Designing a nanobody against FrlB

The target was the SIS domain of the fructosamine deglycase FrlB from Bacillus subtilis. The site was a mostly helical surface where nonpolar side chains lay among charged and polar ones.

Target sequence: FLQDLKGKTIDHVFFVACGGSSAIMYPSKYVFDRESKSINSDLYSANEFIQRNPVQLGEKSLVILCSHSGNTPETVKAAAFARGKGALTIAMTFKPESPLAQEAQYVAQYDWGDEALAINTNYGVLYQIVFGTLQVLEN

Starting nanobody sequence: EVQLVESGGGVVQPGRSLRLSCAASGFTFSNYFMSWVRQAPGKGLEWIGDIFTPNIIDYNPSLKSLVTISRDDSTNTLYLQMNSLRAEDTAIYYCAKVQYDGGKRQDLWGKGTLVTVSS

Predicted starting complex, target first:
């Protein structure tokens, strides 16, 4: 993912999720907005993302989609929508063979279970995406 | 198996209207942009337009006043309405499912339906 991001012009990042998966995106959006010099971000539920049809959504967009199961119909549809606009898409999911993972261009699988109870899960992976993206695009 | 079957082509007189249909199966139709493209004899492909919802439609600017794209997600059918047909509208008309594989756009195409505008 980050290798393919290198040399691209990205001016907008979209955080897209539903339900509990939305909760992990607010802190990461906050950190992104605080640390980014020139790249805007927005956070949408999957259905609102499609309905708003943001004018900034296009080939200069990165869309980060999250669904734990990868089966959330609205989020799968939002991934297809984003790709149809030419945006770069990365899915965060526990299940790498899910419909969401198959729809997005890139997949960031995270771990879940009793031994992985916290910080190396969805939050850790999302922070790696956020900081890695900023490092590649803004140094 | 993804299938796209165009229909409604044929011979039509100039100045008349024609509506083409595309029956889709084998995928979740409502989740994807659908496209119409045409190829006149001996010419390259000409994009007509893309549709995601009735409120999210992009047209080729040179054709925007002549065509209307619509879809019916309850019947998995894509439509192309063409008005005031001219001889230069003679072409094979293709329905396409917009998709990407490995970051590369790789649309799936129907077999096309021939429209001939002739007096």
């Amino acid at each position: 993912f980050l290798q393919d991001l290198k040399g691209k012009t990205i001016d907008h990042v979209f955080f897209v999720a539903c339900g509990g998966s939305s909760a992990i995106m607010y802190p990461s959006k906050y950190v992104f907005d605080r640390e980014s010099k020139s790249i805007n971000s927005d956070l949408y539920s999957a259905n609102e993302f499609i309905q708003r049809n943001p004018v900034q959504l296009g080939e200069k967009s990165l869309v980060i989609l999250c669904s734990h199961s990868g089966n959330t119909p609205e989020t799968v549809k939002a991934a297809a929508f984003a790709r149809g606009k030419g945006a770069l898409t990365i899915a965060m999911t526990f299940k790498p063979e899910s419909p969401l993972a198959q729809e997005a261009q890139y997949v960031a699988q995270y771990d879940w279970g009793d031994e992985a109870l916290a910080i190396n899960t969805n939050y850790g992976v999302l922070y790696q995406i956020v900081f890695g993206t900023l490092q590649v695009l803004e140094n | 198996e993804v299938q796209l079957v165009e229909s409604g082509g044929g011979v039509v007189q100039p100045g008349r209207s024609l509506r083409l249909s595309c029956a889709a199966s084998g995928f979740t139709f409502s989740n994807y942009f659908m496209s119409w493209v045409r190829q006149a004899p001996g010419k390259g492909l000409e994009w007509i337009g893309d549709i995601f919802t009735p409120n999210i439609i992009d047209y080729n600017p040179s054709l925007k006043s002549l065509v209307t794209i619509s879809r019916d997600d309850s019947t998995n059918t894509l439509y192309l309405q063409m008005n005031s047909l001219r001889a230069e509208d003679t072409a094979i008309y293709y329905c396409a499912k917009v998709q990407y594989d490995g970051g590369k756009r790789q649309d799936l195409w129907g077999k096309g339906t021939l429209v001939t505008v002739s007096s």

All structures described here were computed models, and the binding outcomes were predicted from them rather than measured. Residues are numbered sequentially along each chain, without an antibody numbering scheme. Each design made one change to the parent sequence, meaning the best sequence found up to that point.

The first design made the change F33W in the binder's CDR1 loop, where phenylalanine lay against target F81, G84 and K85. If tested, it was expected to come out about level with the parent sequence, which was retained. Tryptophan kept those contacts and added a hydrogen bond to the backbone of target F81. Binder D58 also gained a salt bridge with target K85, and binder G102 a backbone hydrogen bond with target R83. The contacts did not explain why these additions brought no advantage.

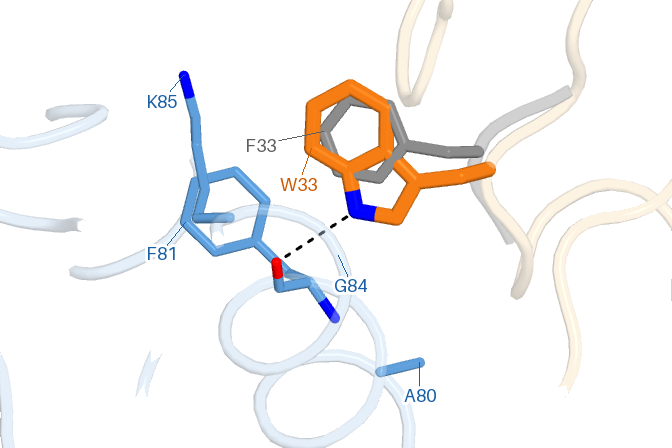
F33W beside target A80, F81, G84 and K85, with the old side chain gray, the new one orange and target residues blue. Here and below, any dashes link polar atoms that lie close in one sampled model; a bond that most other predictions lack is treated as absent in the text.

The next change was N31R, also in CDR1, where asparagine touched target K77. The predicted binding outlook was positive, and N31R was carried forward. Arginine rested against target A80, made a backbone hydrogen bond with target R83 and formed a salt bridge with target E103, while binder D58 paired with target K85. A long, positively charged side chain probably suited this position because it could reach the target's glutamate.

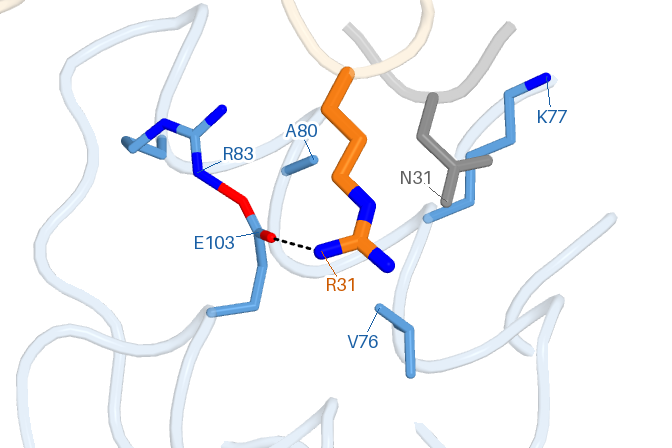
N31R with target V76, K77, A80, R83 and E103.

R31D then put aspartate in place of the arginine that contacted target A80, R83 and E103. The direction of predicted binding was sharply downward, so R31 stayed. The binder could not be placed reliably on the target, leaving no new contacts to interpret. Aspartate presumably both forfeited the salt bridge and brought a negative charge toward target E103.

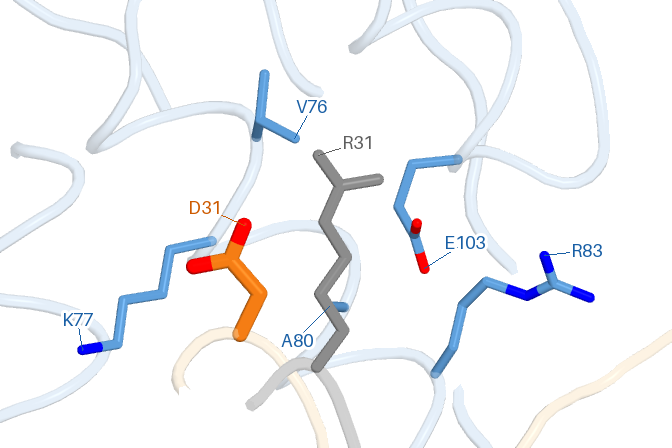
R31D with target V76, K77, A80, R83 and E103.

F33W was next made in the parent sequence carrying R31, where phenylalanine still touched target F81, G84 and K85. This time the change seemed to help modeled binding, and it was kept. Tryptophan again preserved the packing and bonded to the backbone of target F81, as its ring NH allows. Binder D58 gained a hydrogen bond to target N53, while binder R31 lost its backbone bond with target R83 and binder Y32 drew away from that residue. The contacts of W33 itself matched the earlier attempt, so its benefit apparently depended on the surrounding sequence.

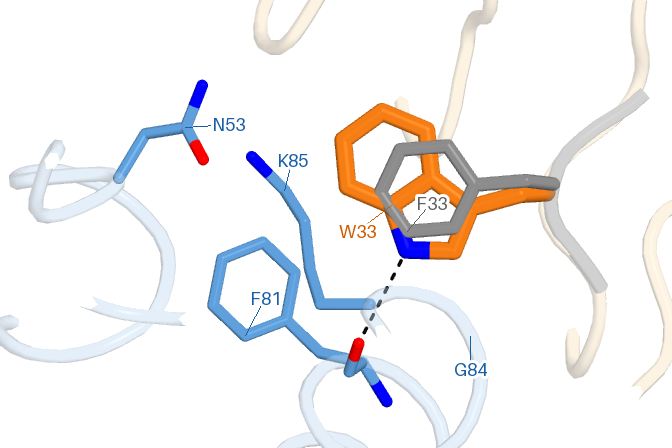
F33W with target N53, F81, G84 and K85.

W33H exchanged that tryptophan, with its hydrogen bond and its packing across target F81, G84 and K85, for histidine. The change was predicted to render the binder far less potent at binding, and it was discarded. No dependable arrangement of the complex emerged. Histidine can also donate a hydrogen bond, but its smaller, more polar ring probably covered this patch poorly.

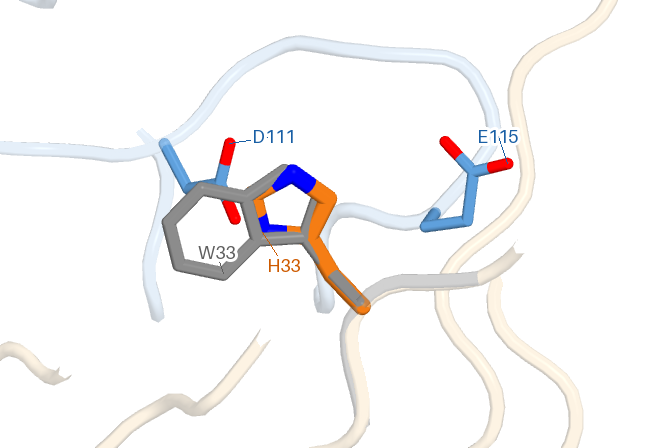
W33H with target D111 and E115, showing the old binder laid onto the new pose.

R31D was then repeated with W33 present, removing an arginine that touched target A80 and paired with target E103. The prediction classed it as strongly affinity-reducing, and the parent sequence stood. The binder's position was again uncertain, suggesting that tryptophan could not compensate for an acidic residue at position 31.

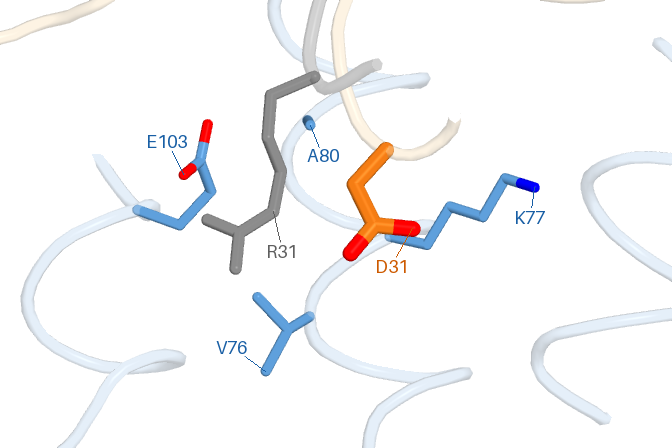
R31D with target V76, K77, A80 and E103.

In CDR3, Y100E replaced a tyrosine that lay across target E59, G84, K85 and G86. If tested, this design was expected to fall far behind the parent sequence, so tyrosine remained. The model gave no trustworthy placement. Glutamate lacks the flat ring that can rest on the backbone exposed at glycines, and its charge may have been repelled by target E59.

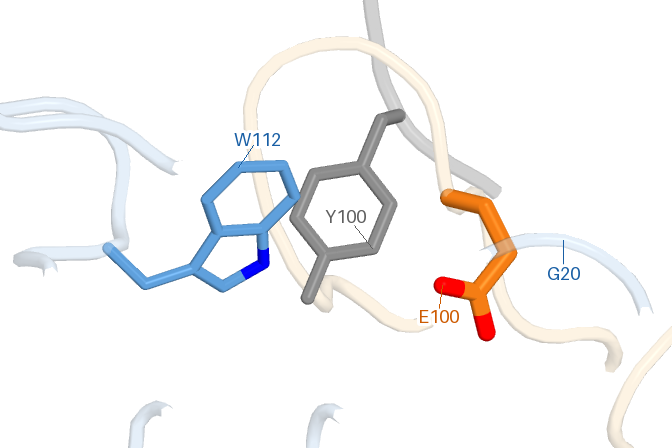
Y100E with target G20 and W112, showing the old binder laid onto the new pose.

R31E substituted glutamate for the CDR1 arginine that met target A80 and E103. The computed binding outlook was strongly negative, and the change was dropped. As with aspartate, no well-defined complex resulted. Lengthening the acidic side chain by a carbon offered no rescue, consistent with a poor charge match near target E103.

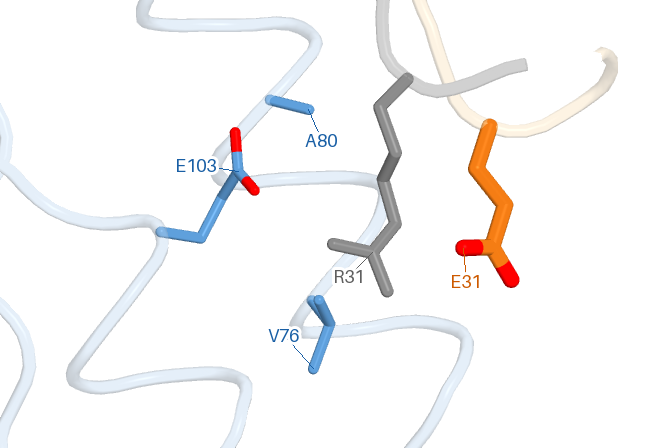
R31E with target V76, A80 and E103.

N55H altered a CDR2 asparagine that had no consistent contact with the target. Predicted binding moved in neither direction to any clear extent, and N55 was retained. Histidine found no lasting partner either, so this position probably contributed little with either side chain.

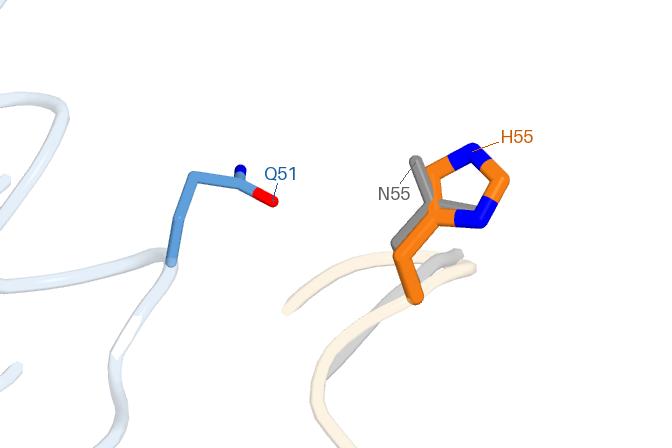
N55H with target Q51.

F52L changed the CDR2 phenylalanine that sat against target I50, K77, A80 and F81. In the model it seemed to hurt binding severely, and it was set aside. The leucine variant could not be docked with any certainty. Although leucine is hydrophobic, its shorter, branched shape probably could not cover the surface spanned by the aromatic ring.

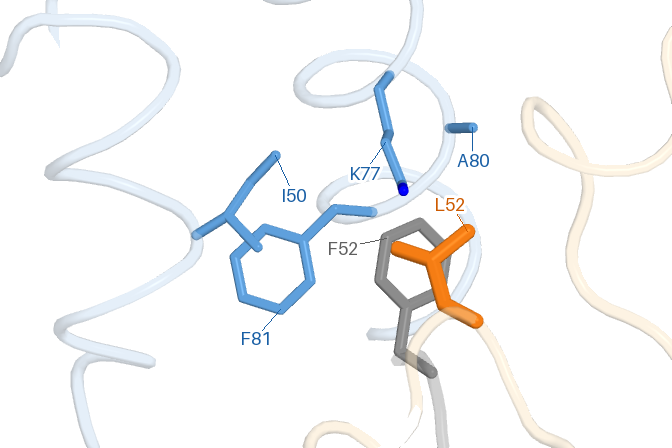
F52L with target I50, K77, A80 and F81.

F52Y added a hydroxyl to the same ring amid target I50, K77, A80 and F81. This was predicted to render the binder much less potent at binding, so F52 stayed. Tyrosine made hydrogen bonds to the backbone of target K77 and F81 and still rested on A80 and F81, but no longer packed against I50 or K77. Binder R31 came close to the like charge of target R83, and binder Y100 gained a hydrogen bond to target E59 while losing contact with target G84. Accommodating the hydroxyl probably disturbed the fit more than the new bonds could repay.

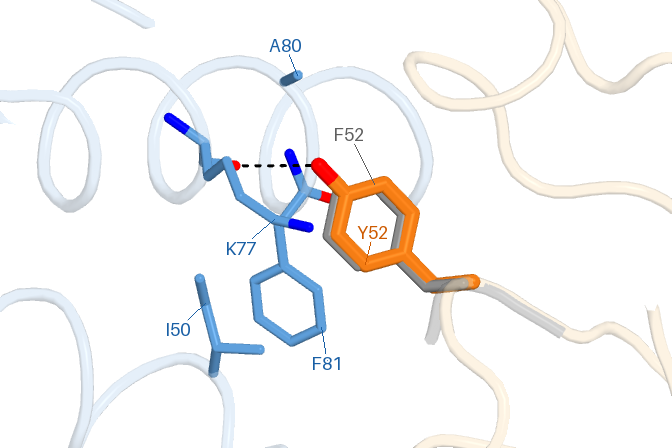
F52Y with target I50, K77, A80 and F81.

Y32W enlarged a CDR1 tyrosine that by now only grazed target R83. The prediction classed the change as affinity-enhancing, and it joined R31 and W33 in the parent sequence. Tryptophan settled against target R83, binder R31 regained its backbone hydrogen bond with that residue, and binder V98 came into contact with target G84. The broader ring probably offered the target's arginine more surface to lie on and helped seat the neighboring residues.

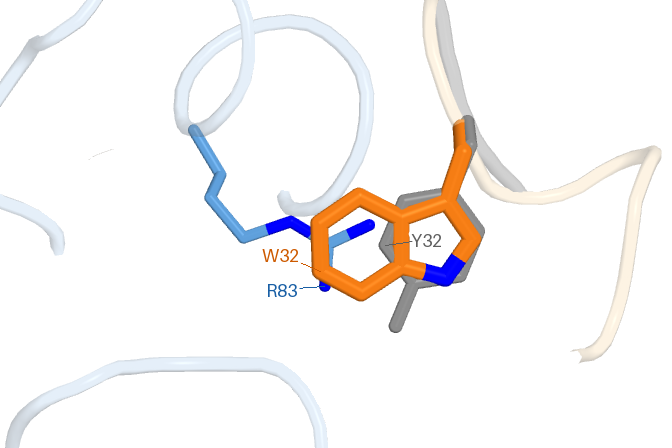
Y32W with target R83.

W33F restored the original phenylalanine where tryptophan covered target F81, G84 and K85 and bonded to the F81 backbone. If tested, this design was expected to come out behind the parent sequence, and W33 was kept. Phenylalanine held the same packing partners but could not make the hydrogen bond. Binder I56, D58 and V98 also lost their respective contacts with target Q51, N53 and G84. Tryptophan may therefore have helped position the wider interface, since the bond from binder D58 to target N53 accompanied it in both comparisons where it beat phenylalanine.

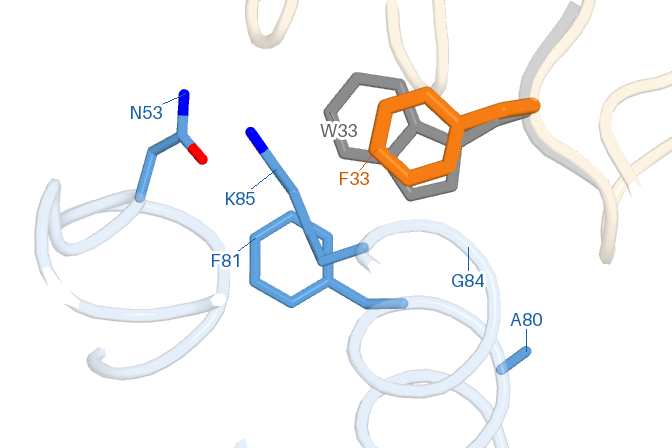
W33F with target N53, A80, F81, G84 and K85.

Y100Q placed glutamine where the CDR3 tyrosine spanned target E59, G84, K85 and G86. The predicted binding outlook was strongly negative, and the parent sequence was unchanged. Glutamine bonded to the backbone of target G84 but packed only against G86, and binder G102 gained a backbone hydrogen bond with target K8. Binder R31 lost its bond with target R83, while binder W32 and V98 lost their packing against target R83 and G84. Because a neutral replacement also fared badly, loss of the ring was a likelier common cause than charge.

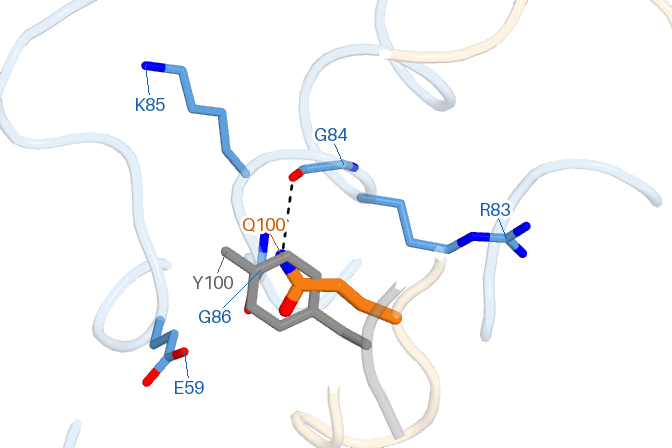
Y100Q with target E59, R83, G84, K85 and G86.

R31V introduced valine in place of the arginine that made a backbone hydrogen bond with target R83 and a salt bridge with target E103. The direction of computed binding was steeply downward, and arginine was retained. Valine merely brushed target A80, and binder W32 and V98 came away from target R83 and G84. Avoiding a negative charge was thus apparently not enough, and the position seemed to need arginine's reach, its positive charge or both.

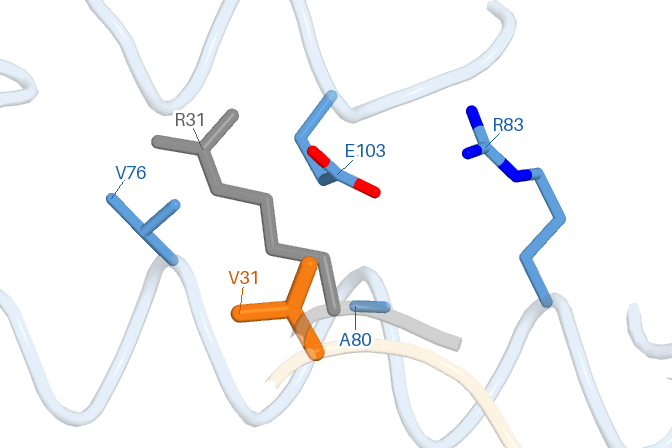
R31V with target V76, A80, R83 and E103.

The best design overall carried N31R, Y32W and F33W. It was predicted to bind far better than the starting nanobody, although confidence in its modeled interface was only moderate.

Final sequence: EVQLVESGGGVVQPGRSLRLSCAASGFTFSRWWMSWVRQAPGKGLEWIGDIFTPNIIDYNPSLKSLVTISRDDSTNTLYLQMNSLRAEDTAIYYCAKVQYDGGKRQDLWGKGTLVTVSS

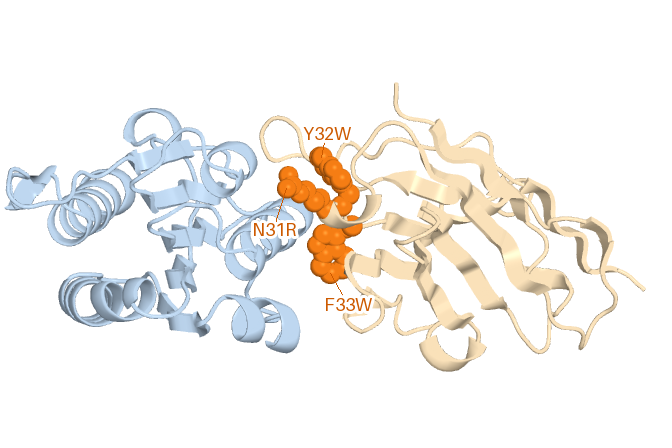
The whole final complex, with the target pale blue, the binder pale orange and the side chains changed by N31R, Y32W and F33W as orange spheres.

Against this target, the predictions favored an aromatic binding surface supported by complementary charges. In CDR1 they favored arginine at position 31 to pair with target E103, tryptophan at 32 to lie against target R83 and, once R31 was present, tryptophan at 33 to cover target F81, G84 and K85 while bonding to the backbone. They also favored keeping phenylalanine at binder position 52, against the patch around target I50 and F81, and tyrosine at 100, across target E59 and G84 through G86. Binder I56, D58 and V98 made further contacts but were never varied, and position 55 tolerated histidine. The predictions disfavored acidic residues or valine at 31, smaller rings at 33, leucine or an added hydroxyl at 52, and flexible polar side chains at 100. New hydrogen bonds did not improve predicted binding when they came at the cost of aromatic packing.